Client: The target is ABC-three component system middle component 6, from Acinetobacter.

Target sequence: MNNMFVKTENLNFAPPIVGAQILQLFKDQKTNKINVLDIMKHLKSQKKISPKTLYNALIFLYTIDLIDFNEPYVFLKNET

Starting minibinder: MSKRQEVLLEFFNDLAEVMAEIPGKSPDELTPKEKKKVKKVFKKGFKKDPKLKKKLKKIKNDPEAAEENKEFMELFEKFAQ

Structure prediction before any mutation:
Amino acid sequence: MNNMFVKTENLNFAPPIVGAQILQLFKDQKTNKINVLDIMKHLKSQKKISPKTLYNALIFLYTIDLIDFNEPYVFLKNET
Amino acid sequence: MSKRQEVLLEFFNDLAEVMAEIPGKSPDELTPKEKKKVKKVFKKGFKKDPKLKKKLKKIKNDPEAAEENKEFMELFEKFAQ
């Protein structure tokens, strides 16, 4: 019942916020391809987020055409 | 990272900052100052990326994304139109 990750998500930790951190990771690593498990490891080291939170952020980024997902890799779309 | 991707990153960072100040609030619970900050973030983003508004509207057409972004979409519909 005391799941702080669930409560944090309900406090408007919307997928755009987590999505910004994912985009920052692509920028910091100067890459267009990152293993989703490495993204999860990075985010957990920064915040206590759930796999559900990561999934929702990836759906958001995919829906607005910023990434593609081909398991286990997330690809940053480069074209304009 | 392209210039457009960097503009989007800046937009989402600005959005994250504002949303951190209003956790759990509905659009009707925002103070006039908070409403102004939200509107300013959307206006700045749309000015820097004219296609951003259309990209965000795509969320409405994806039921899973719309449900998971319900609070964000309320802010978008009320303050970015």
């Amino acid at each position: 019942m005391n799941n702080m990750f669930v409560k944090t998500e309900n406090l408007n930790f919307a997928p755009p916020i987590v999505g910004a951190q994912i985009l920052q990771l692509f920028k910091d690593q100067k890459t267009n391809k990152i293993n989703v498990l490495d993204i999860m490891k990075h985010l957990k080291s920064q915040k206590k987020i759930s796999p559900k939170t990561l999934y929702n952020a990836l759906i958001f980024l995919y829906t607005i055409d910023l990434i593609d997902f081909n398991e286990p890799y997330v690809f940053l779309k480069n074209e304009t | 990272m392209s210039k457009r991707q960097e503009v989007l990153l800046e937009f989402f960072n600005d959005l994250a900052e504002v949303m951190a100040e209003i956790p759990g609030k509905s659009p009707d619970e925002l103070t006039p100052k908070e409403k102004k900050k939200v509107k300013k973030v959307f206006k700045k983003g749309f000015k820097k990326d004219p296609k951003l508004k259309k990209k965000l509207k795509k969320i409405k057409n994806d039921p899973e994304a719309a449900e998971e972004n319900k609070e964000f979409m309320e802010l978008f519909e009320k303050f970015a139109q």

Every structure and binding outcome here is computed, and none is measured.

Does Ile59→Ala leave the binder's affinity intact?

Consultant: Yes, predicted affinity is intact. In the binder's third helix, Ile59 rests against target Phe60 and Ile64. The smaller alanine keeps Phe60 and trades Ile64 for Thr63, which binder Lys58 and Asp62 also reach, perhaps compensating. The starting design remains the incumbent, the best so far.

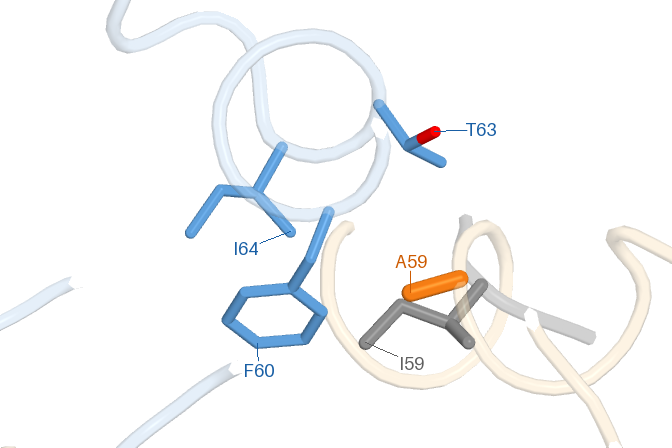
Ile59→Ala beside target Phe60, Thr63 and Ile64, with the old side chain gray, the new one orange and target residues blue. Dashes in these pictures mark polar contacts in a single prediction; the description keeps to bonds found in a majority of the models.

Client: Would the Lys55→Phe mutant bind more weakly than the incumbent, or more strongly?

Consultant: More weakly, the prediction says. Lys55, in the third helix, only grazes target Ile64. Phenylalanine presses against Ile64 and Asp65, but the binder shifts, losing its Lys58 salt bridge to target Asp65 and its Met19 contact with target Ile17. The rigid ring may fit only at its neighbours' expense, and it is dropped.

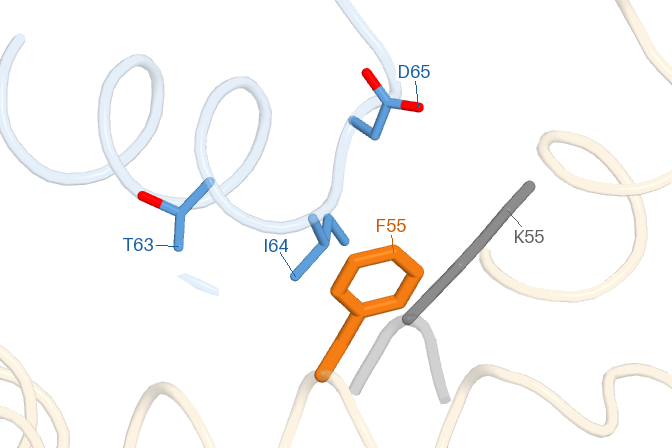
Lys55→Phe with target Thr63, Ile64 and Asp65.

Client: Compared with the incumbent, does Ser2→Asp with Gly24→Glu improve binding?

Consultant: No, predicted binding is on a par. Both are loop positions with little prior contact. Asp2 gains a hydrogen bond to the backbone of target Glu79, while Glu24 skims target Phe5 where glycine skimmed Leu11. These peripheral contacts seem to count for little, and neither edit is kept.

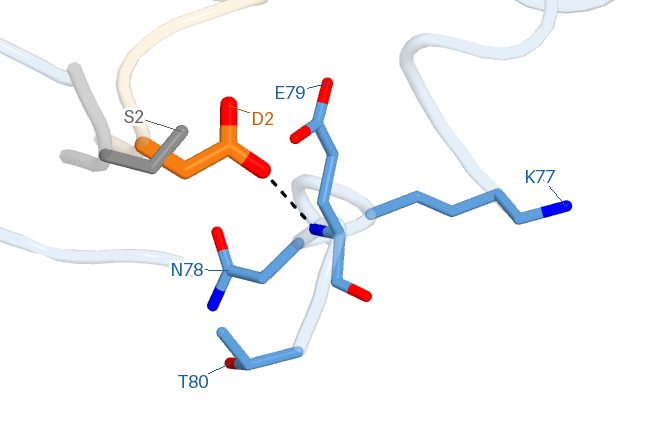
Ser2→Asp near target Lys77, Asn78, Glu79 and Thr80.

Client: In which direction does Phe12→Leu push binding?

Consultant: Upward, in the model. From the first helix, Phe12 meets a hydrophobic patch of target Pro16, Ala20, Phe60 and Ile64. Leucine keeps just Ala20 and Phe60, while binder Lys58 and Ile59 settle against target Thr63. A smaller nonpolar side chain may let the third helix seat better. This mutant becomes the incumbent.

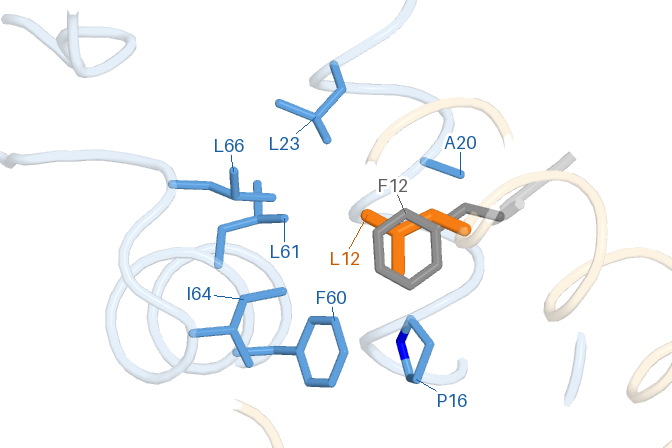
Phe12→Leu among target residues including Pro16, Ala20, Phe60 and Ile64.

Client: Is the Ser2→Thr mutant a stronger binder?

Consultant: No, it is expected to bind about as well. At the binder's N-terminal end, serine brushes target Glu79 and threonine brushes Asn78. The extra methyl finds no real packing, so Ser2 stays.

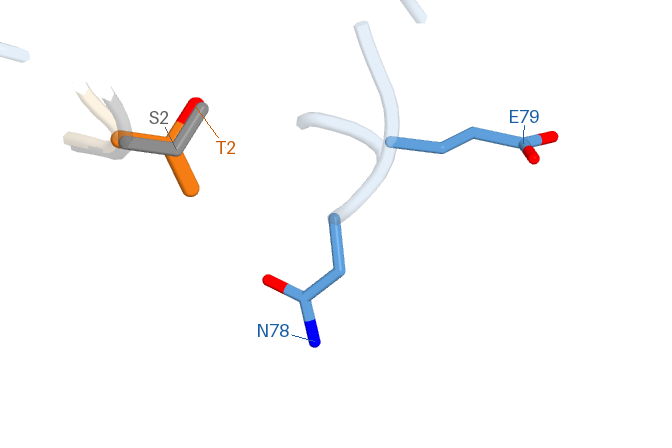
Ser2→Thr near target Asn78 and Glu79.

Client: In the model, does Leu15→Asp tighten or loosen the complex?

Consultant: It loosens it drastically. Leu15, in the first helix, lies against target Pro16. With aspartate the binder has no reliably predicted placement, so its contacts cannot be read. Burying a charge against a nonpolar proline ring is probably costly, and aspartate also favors helices less than leucine does. Leu15 stays.

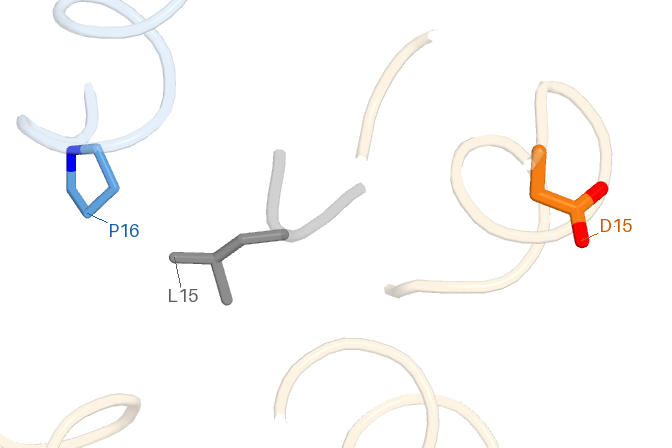
Leu15→Asp laid onto the earlier design's pose, beside target Pro16.

Client: Does Leu9→Lys with Glu68→Lys preserve affinity?

Consultant: No, predicted affinity drops. In the first helix, Lys9 keeps leucine's contacts with target Leu23 and Gln24 and adds a hydrogen bond to Gln24, but brings its positive charge close to target Lys27. In the fourth helix, Lys68 still touches target Asn56 but loses glutamate's hydrogen bond to it. Either change could be responsible, and both are discarded.

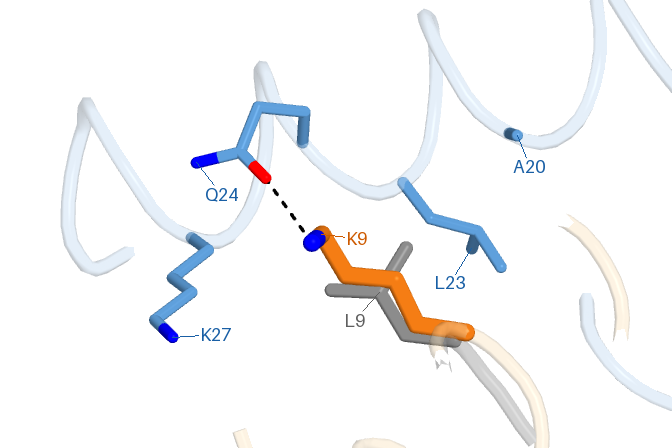
Leu9→Lys with target Ala20, Leu23, Gln24 and Lys27.

Client: Would Pro23→Met with Lys55→Ser bind more weakly or more strongly?

Consultant: Probably neither; the predictions are roughly equal. In the loop after the first helix, Pro23 touches target Leu11, and methionine extends to Glu9 and Asn10 too. Ser55 keeps target Ile64 but loses the Asp65 contact that lysine makes in this incumbent. The edits may cancel, or both may be minor. Neither is kept.

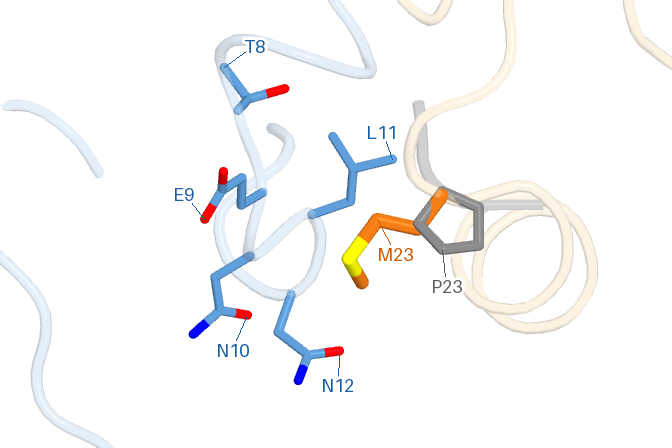
Pro23→Met along target Thr8 to Asn12.

Client: Does Glu68→Asn improve on the incumbent's binding?

Consultant: No, the two are level in the prediction. Like glutamate, asparagine packs against target Asn56 and hydrogen bonds to it. This fourth-helix position apparently needs no negative charge to do that job. The incumbent stands.

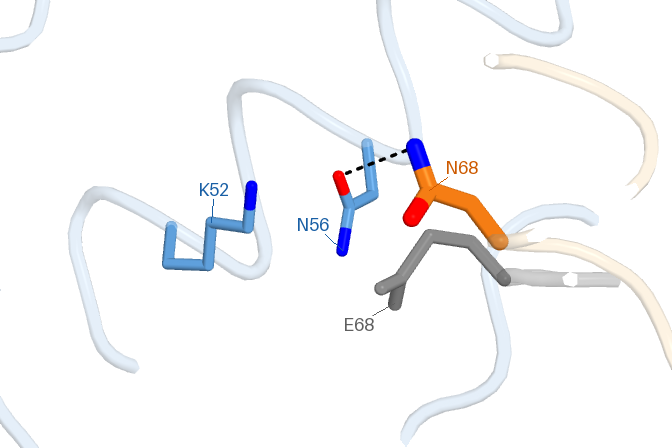
Glu68→Asn with target Lys52 and Asn56.

Client: Which way does Leu8→Phe move binding?

Consultant: Nowhere; computed binding stays put. Leu8, in the first helix, contacts target Leu66. Phenylalanine adds Leu23 and Ile64, while binder Lys58 leaves target Thr63. Extra hydrophobic contact alone seems to bring no net gain here, and the edit is not kept.

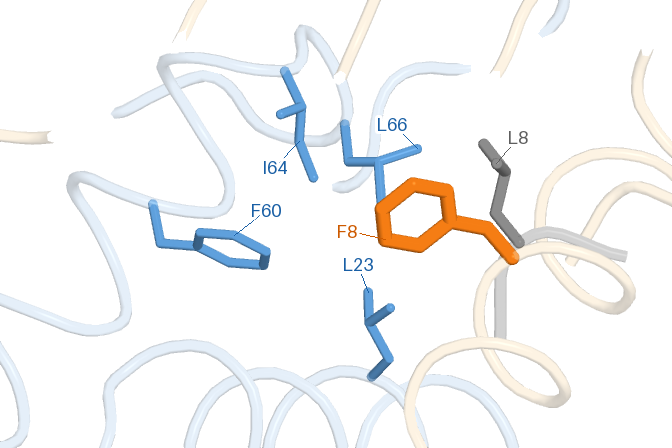
Leu8→Phe with target Leu23, Phe60, Ile64 and Leu66.

Client: Does Pro23→Trp make a stronger binder?

Consultant: No, predicted binding is much the same. Proline touches only target Leu11, whereas tryptophan spreads from the binder's loop across target Thr8, Glu9, Asn10 and Leu11. That largely polar stretch may offer a big ring little reward. Pro23 stays.

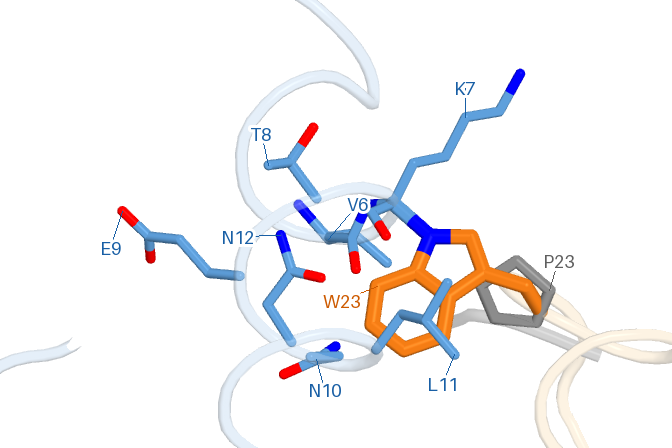
Pro23→Trp along target Val6 to Asn12.

Client: Does Lys55→Leu tighten or loosen the modelled complex?

Consultant: Neither; it is about as tight. Leucine keeps target Ile64 and gives up Asp65. Binder Arg4 gains a hydrogen bond to the backbone of target Ile64, while binder Lys58 loses target Thr63. This third-helix site seems to accommodate leucine more easily than it did the phenylalanine ring, but the incumbent stands.

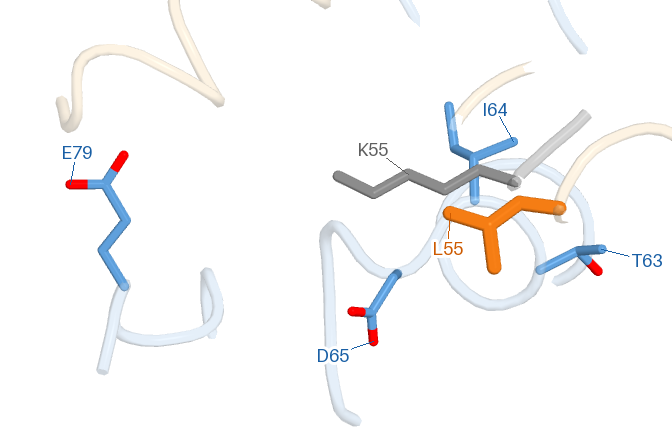
Lys55→Leu with target Thr63, Ile64, Asp65 and Glu79.

Client: Does affinity hold with Leu8→Tyr and Glu68→Gln together?

Consultant: Predicted affinity actually rises, by a large margin. Tyr8 keeps leucine's contact with target Leu66 and also reaches Glu79, plausibly suiting a spot where nonpolar and polar surfaces meet. Gln68 preserves the packing and hydrogen bond with target Asn56. Elsewhere, binder Leu56, Asp62 and Asn69 gain contacts with target Ile64, Thr63 and Phe60, respectively. This mutant alone cannot divide the credit, and both edits enter the new incumbent.

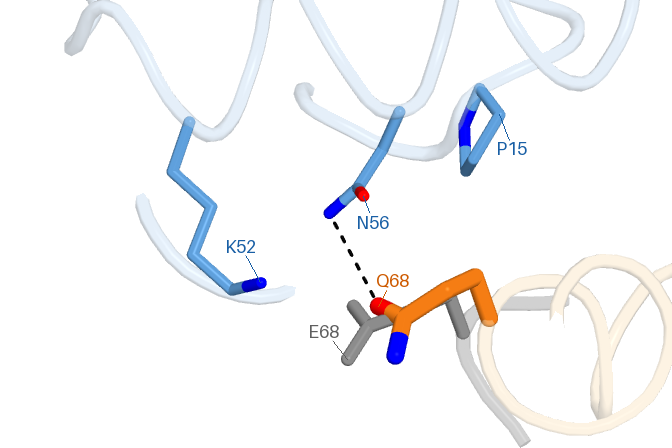
Glu68→Gln with target Pro15, Lys52 and Asn56.

Client: Would Tyr8→Leu with Lys43→Gln bind more weakly or more strongly?

Consultant: More weakly, according to the model. Leu8 keeps target Leu66 but loses Glu79. The incumbent's salt bridge from binder Lys55 to target Glu79 also goes, as does the contact of binder Leu56 with target Ile64. Position 43, in the second helix, has no consistent target contact either way, so losing tyrosine is the likelier cause. Neither edit is kept.

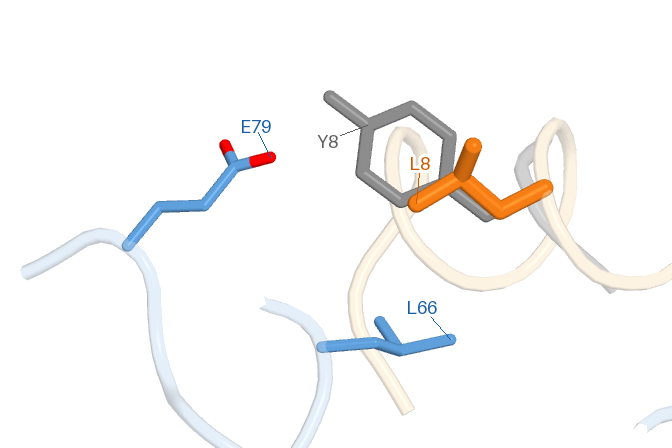
Tyr8→Leu, from the mutant with Lys43→Gln, beside target Leu66 and Glu79.

Client: Against the incumbent, is binding improved by Tyr8→Leu with Thr31→Ser?

Consultant: No, predicted binding declines sharply. Again Leu8 misses target Glu79, and binder Lys55 and Leu56 lose the same partners. Binder Asp62 also leaves target Thr63. Loop position 31 makes no lasting target contact with either residue, and the contacts do not clearly explain the larger fall. The repeated loss points to Tyr8, though neither mutant changes it alone. The incumbent stands.

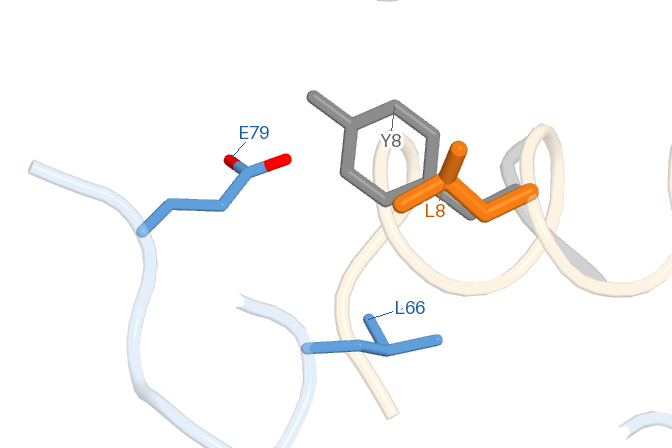
Tyr8→Leu, from the mutant with Thr31→Ser, beside target Leu66 and Glu79.

Client: In which direction does Lys55→Pro send binding?

Consultant: Steeply downward, in the prediction. Proline still touches target Ile64 but cannot form lysine's salt bridge to Glu79. Binder Leu9, Met19 and Lys58 also lose target Lys27, Pro16 and Thr63, respectively. Serine and leucine were tolerated on an earlier incumbent, so charge may be only part of it: proline lacks a backbone NH and probably distorts the third helix. Lys55 stays.

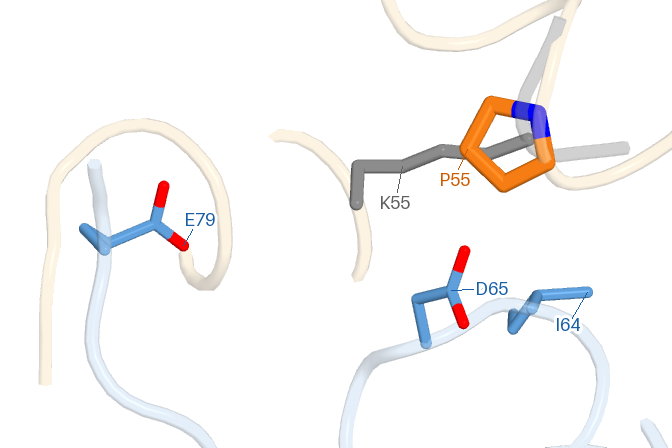
Lys55→Pro with target Ile64, Asp65 and Glu79.

Client: Is the Gln5→Ala mutant a stronger binder?

Consultant: No, it is predicted to be weaker. From the first helix, Gln5 hydrogen bonds to the backbone of target Lys77. Alanine can only rest against target Leu76, and the salt bridge from binder Lys55 to target Glu79 disappears too. Glutamine may help hold the target's C-terminal segment in place, and it stays.

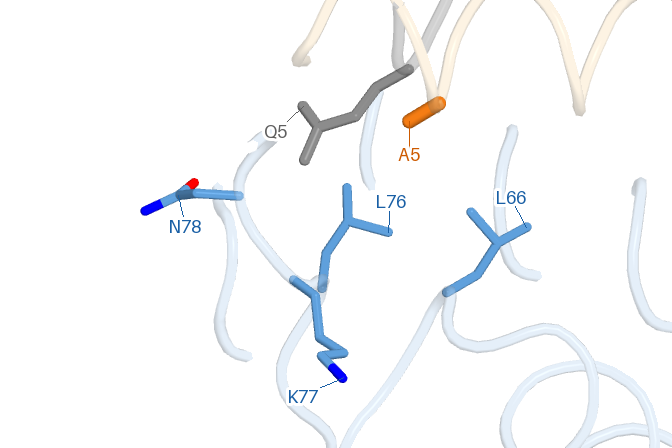
Gln5→Ala with target Leu66, Leu76, Lys77 and Asn78.

Client: Does Lys51→Glu tighten or loosen the complex?

Consultant: It loosens the modelled complex. Lys51, in the third helix, hardly reaches target Thr80, and glutamate has no regular partner. Yet binder Leu56 loses target Ile64, and binder Lys58 and Asp62 lose target Thr63. The direct contacts do not explain this, though a negative charge near the target's acidic C-terminal end may be unfavorable. Lys51 stays.

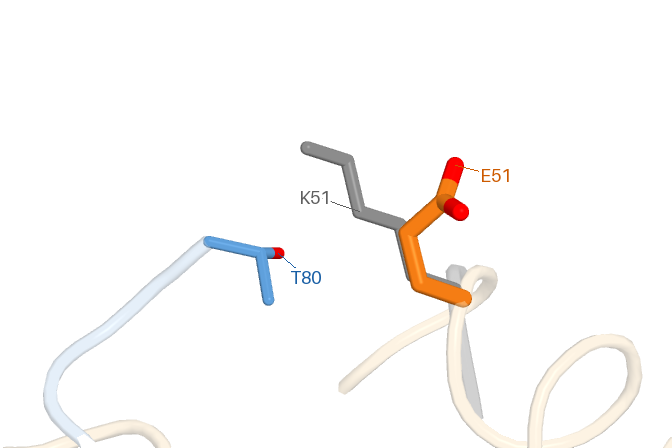
Lys51→Glu near target Thr80.

Client: Does Asn13→Gln with Lys35→Gln leave affinity intact?

Consultant: Yes, expected affinity holds. In the first helix, Asn13 only skims target Ala20 and Gln24, while the longer glutamine hydrogen bonds to Gln24. Position 35, in the second helix, stays clear of the target. An exposed hydrogen bond may gain little over bonding with water, and neither edit is kept.

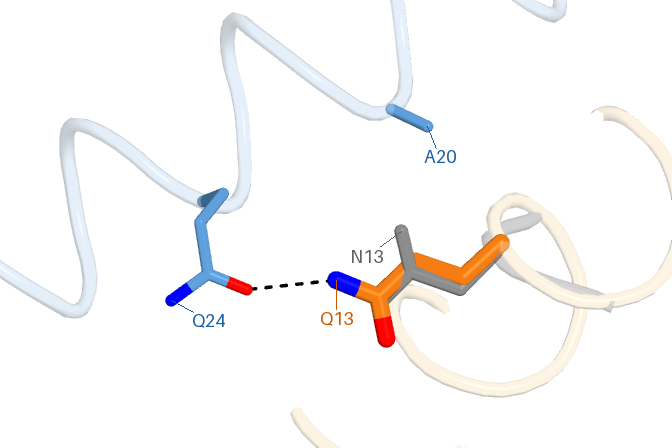
Asn13→Gln with target Ala20 and Gln24.

Client: Which design is best overall?

Consultant: The one carrying Phe12→Leu, Leu8→Tyr and Glu68→Gln. It is predicted to bind far better than the starting design, with a confidently modelled interface.

Final sequence: MSKRQEVYLEFLNDLAEVMAEIPGKSPDELTPKEKKKVKKVFKKGFKKDPKLKKKLKKIKNDPEAAEQNKEFMELFEKFAQ

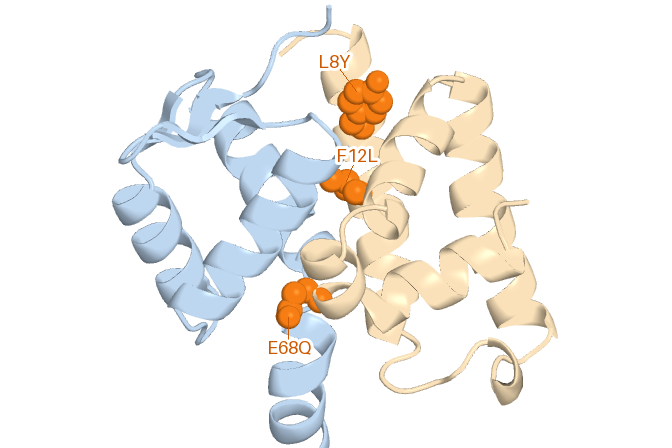
The final complex, with the target pale blue, the binder pale orange and side chains that differ from the start as orange spheres.

Client: What does this target want from a binder?

Consultant: The predictions favor a nonpolar face on the first helix. Binder Leu9, Leu12 and Leu15 cover target Pro16, Ala20, Leu23 and Phe60, with leucine preferred to phenylalanine at 12. Binder Leu56, Ile59 and Phe72 extend that packing over target Ile64 and Phe60, although 59 tolerates alanine.

Around this core, they favor side chains with polar ends: binder Tyr8 spanning target Leu66 and Glu79, binder Gln5 bonding to the backbone of target Lys77, and binder Lys55 pairing with target Glu79. Binder position 68 appears to suit a hydrogen-bonding partner for target Asn56, with glutamine in the best design.

They disfavor aspartate at binder position 15, proline or phenylalanine at 55, alanine at 5 and glutamate at 51. Lysines at 9 and 68 fare poorly as a pair, and returning 8 to leucine looks costly. Extra contacts from binder positions 2, 13 and 23 bring no predicted gain, so the fit of the core and its polar border appears to matter more than simply touching more of the target.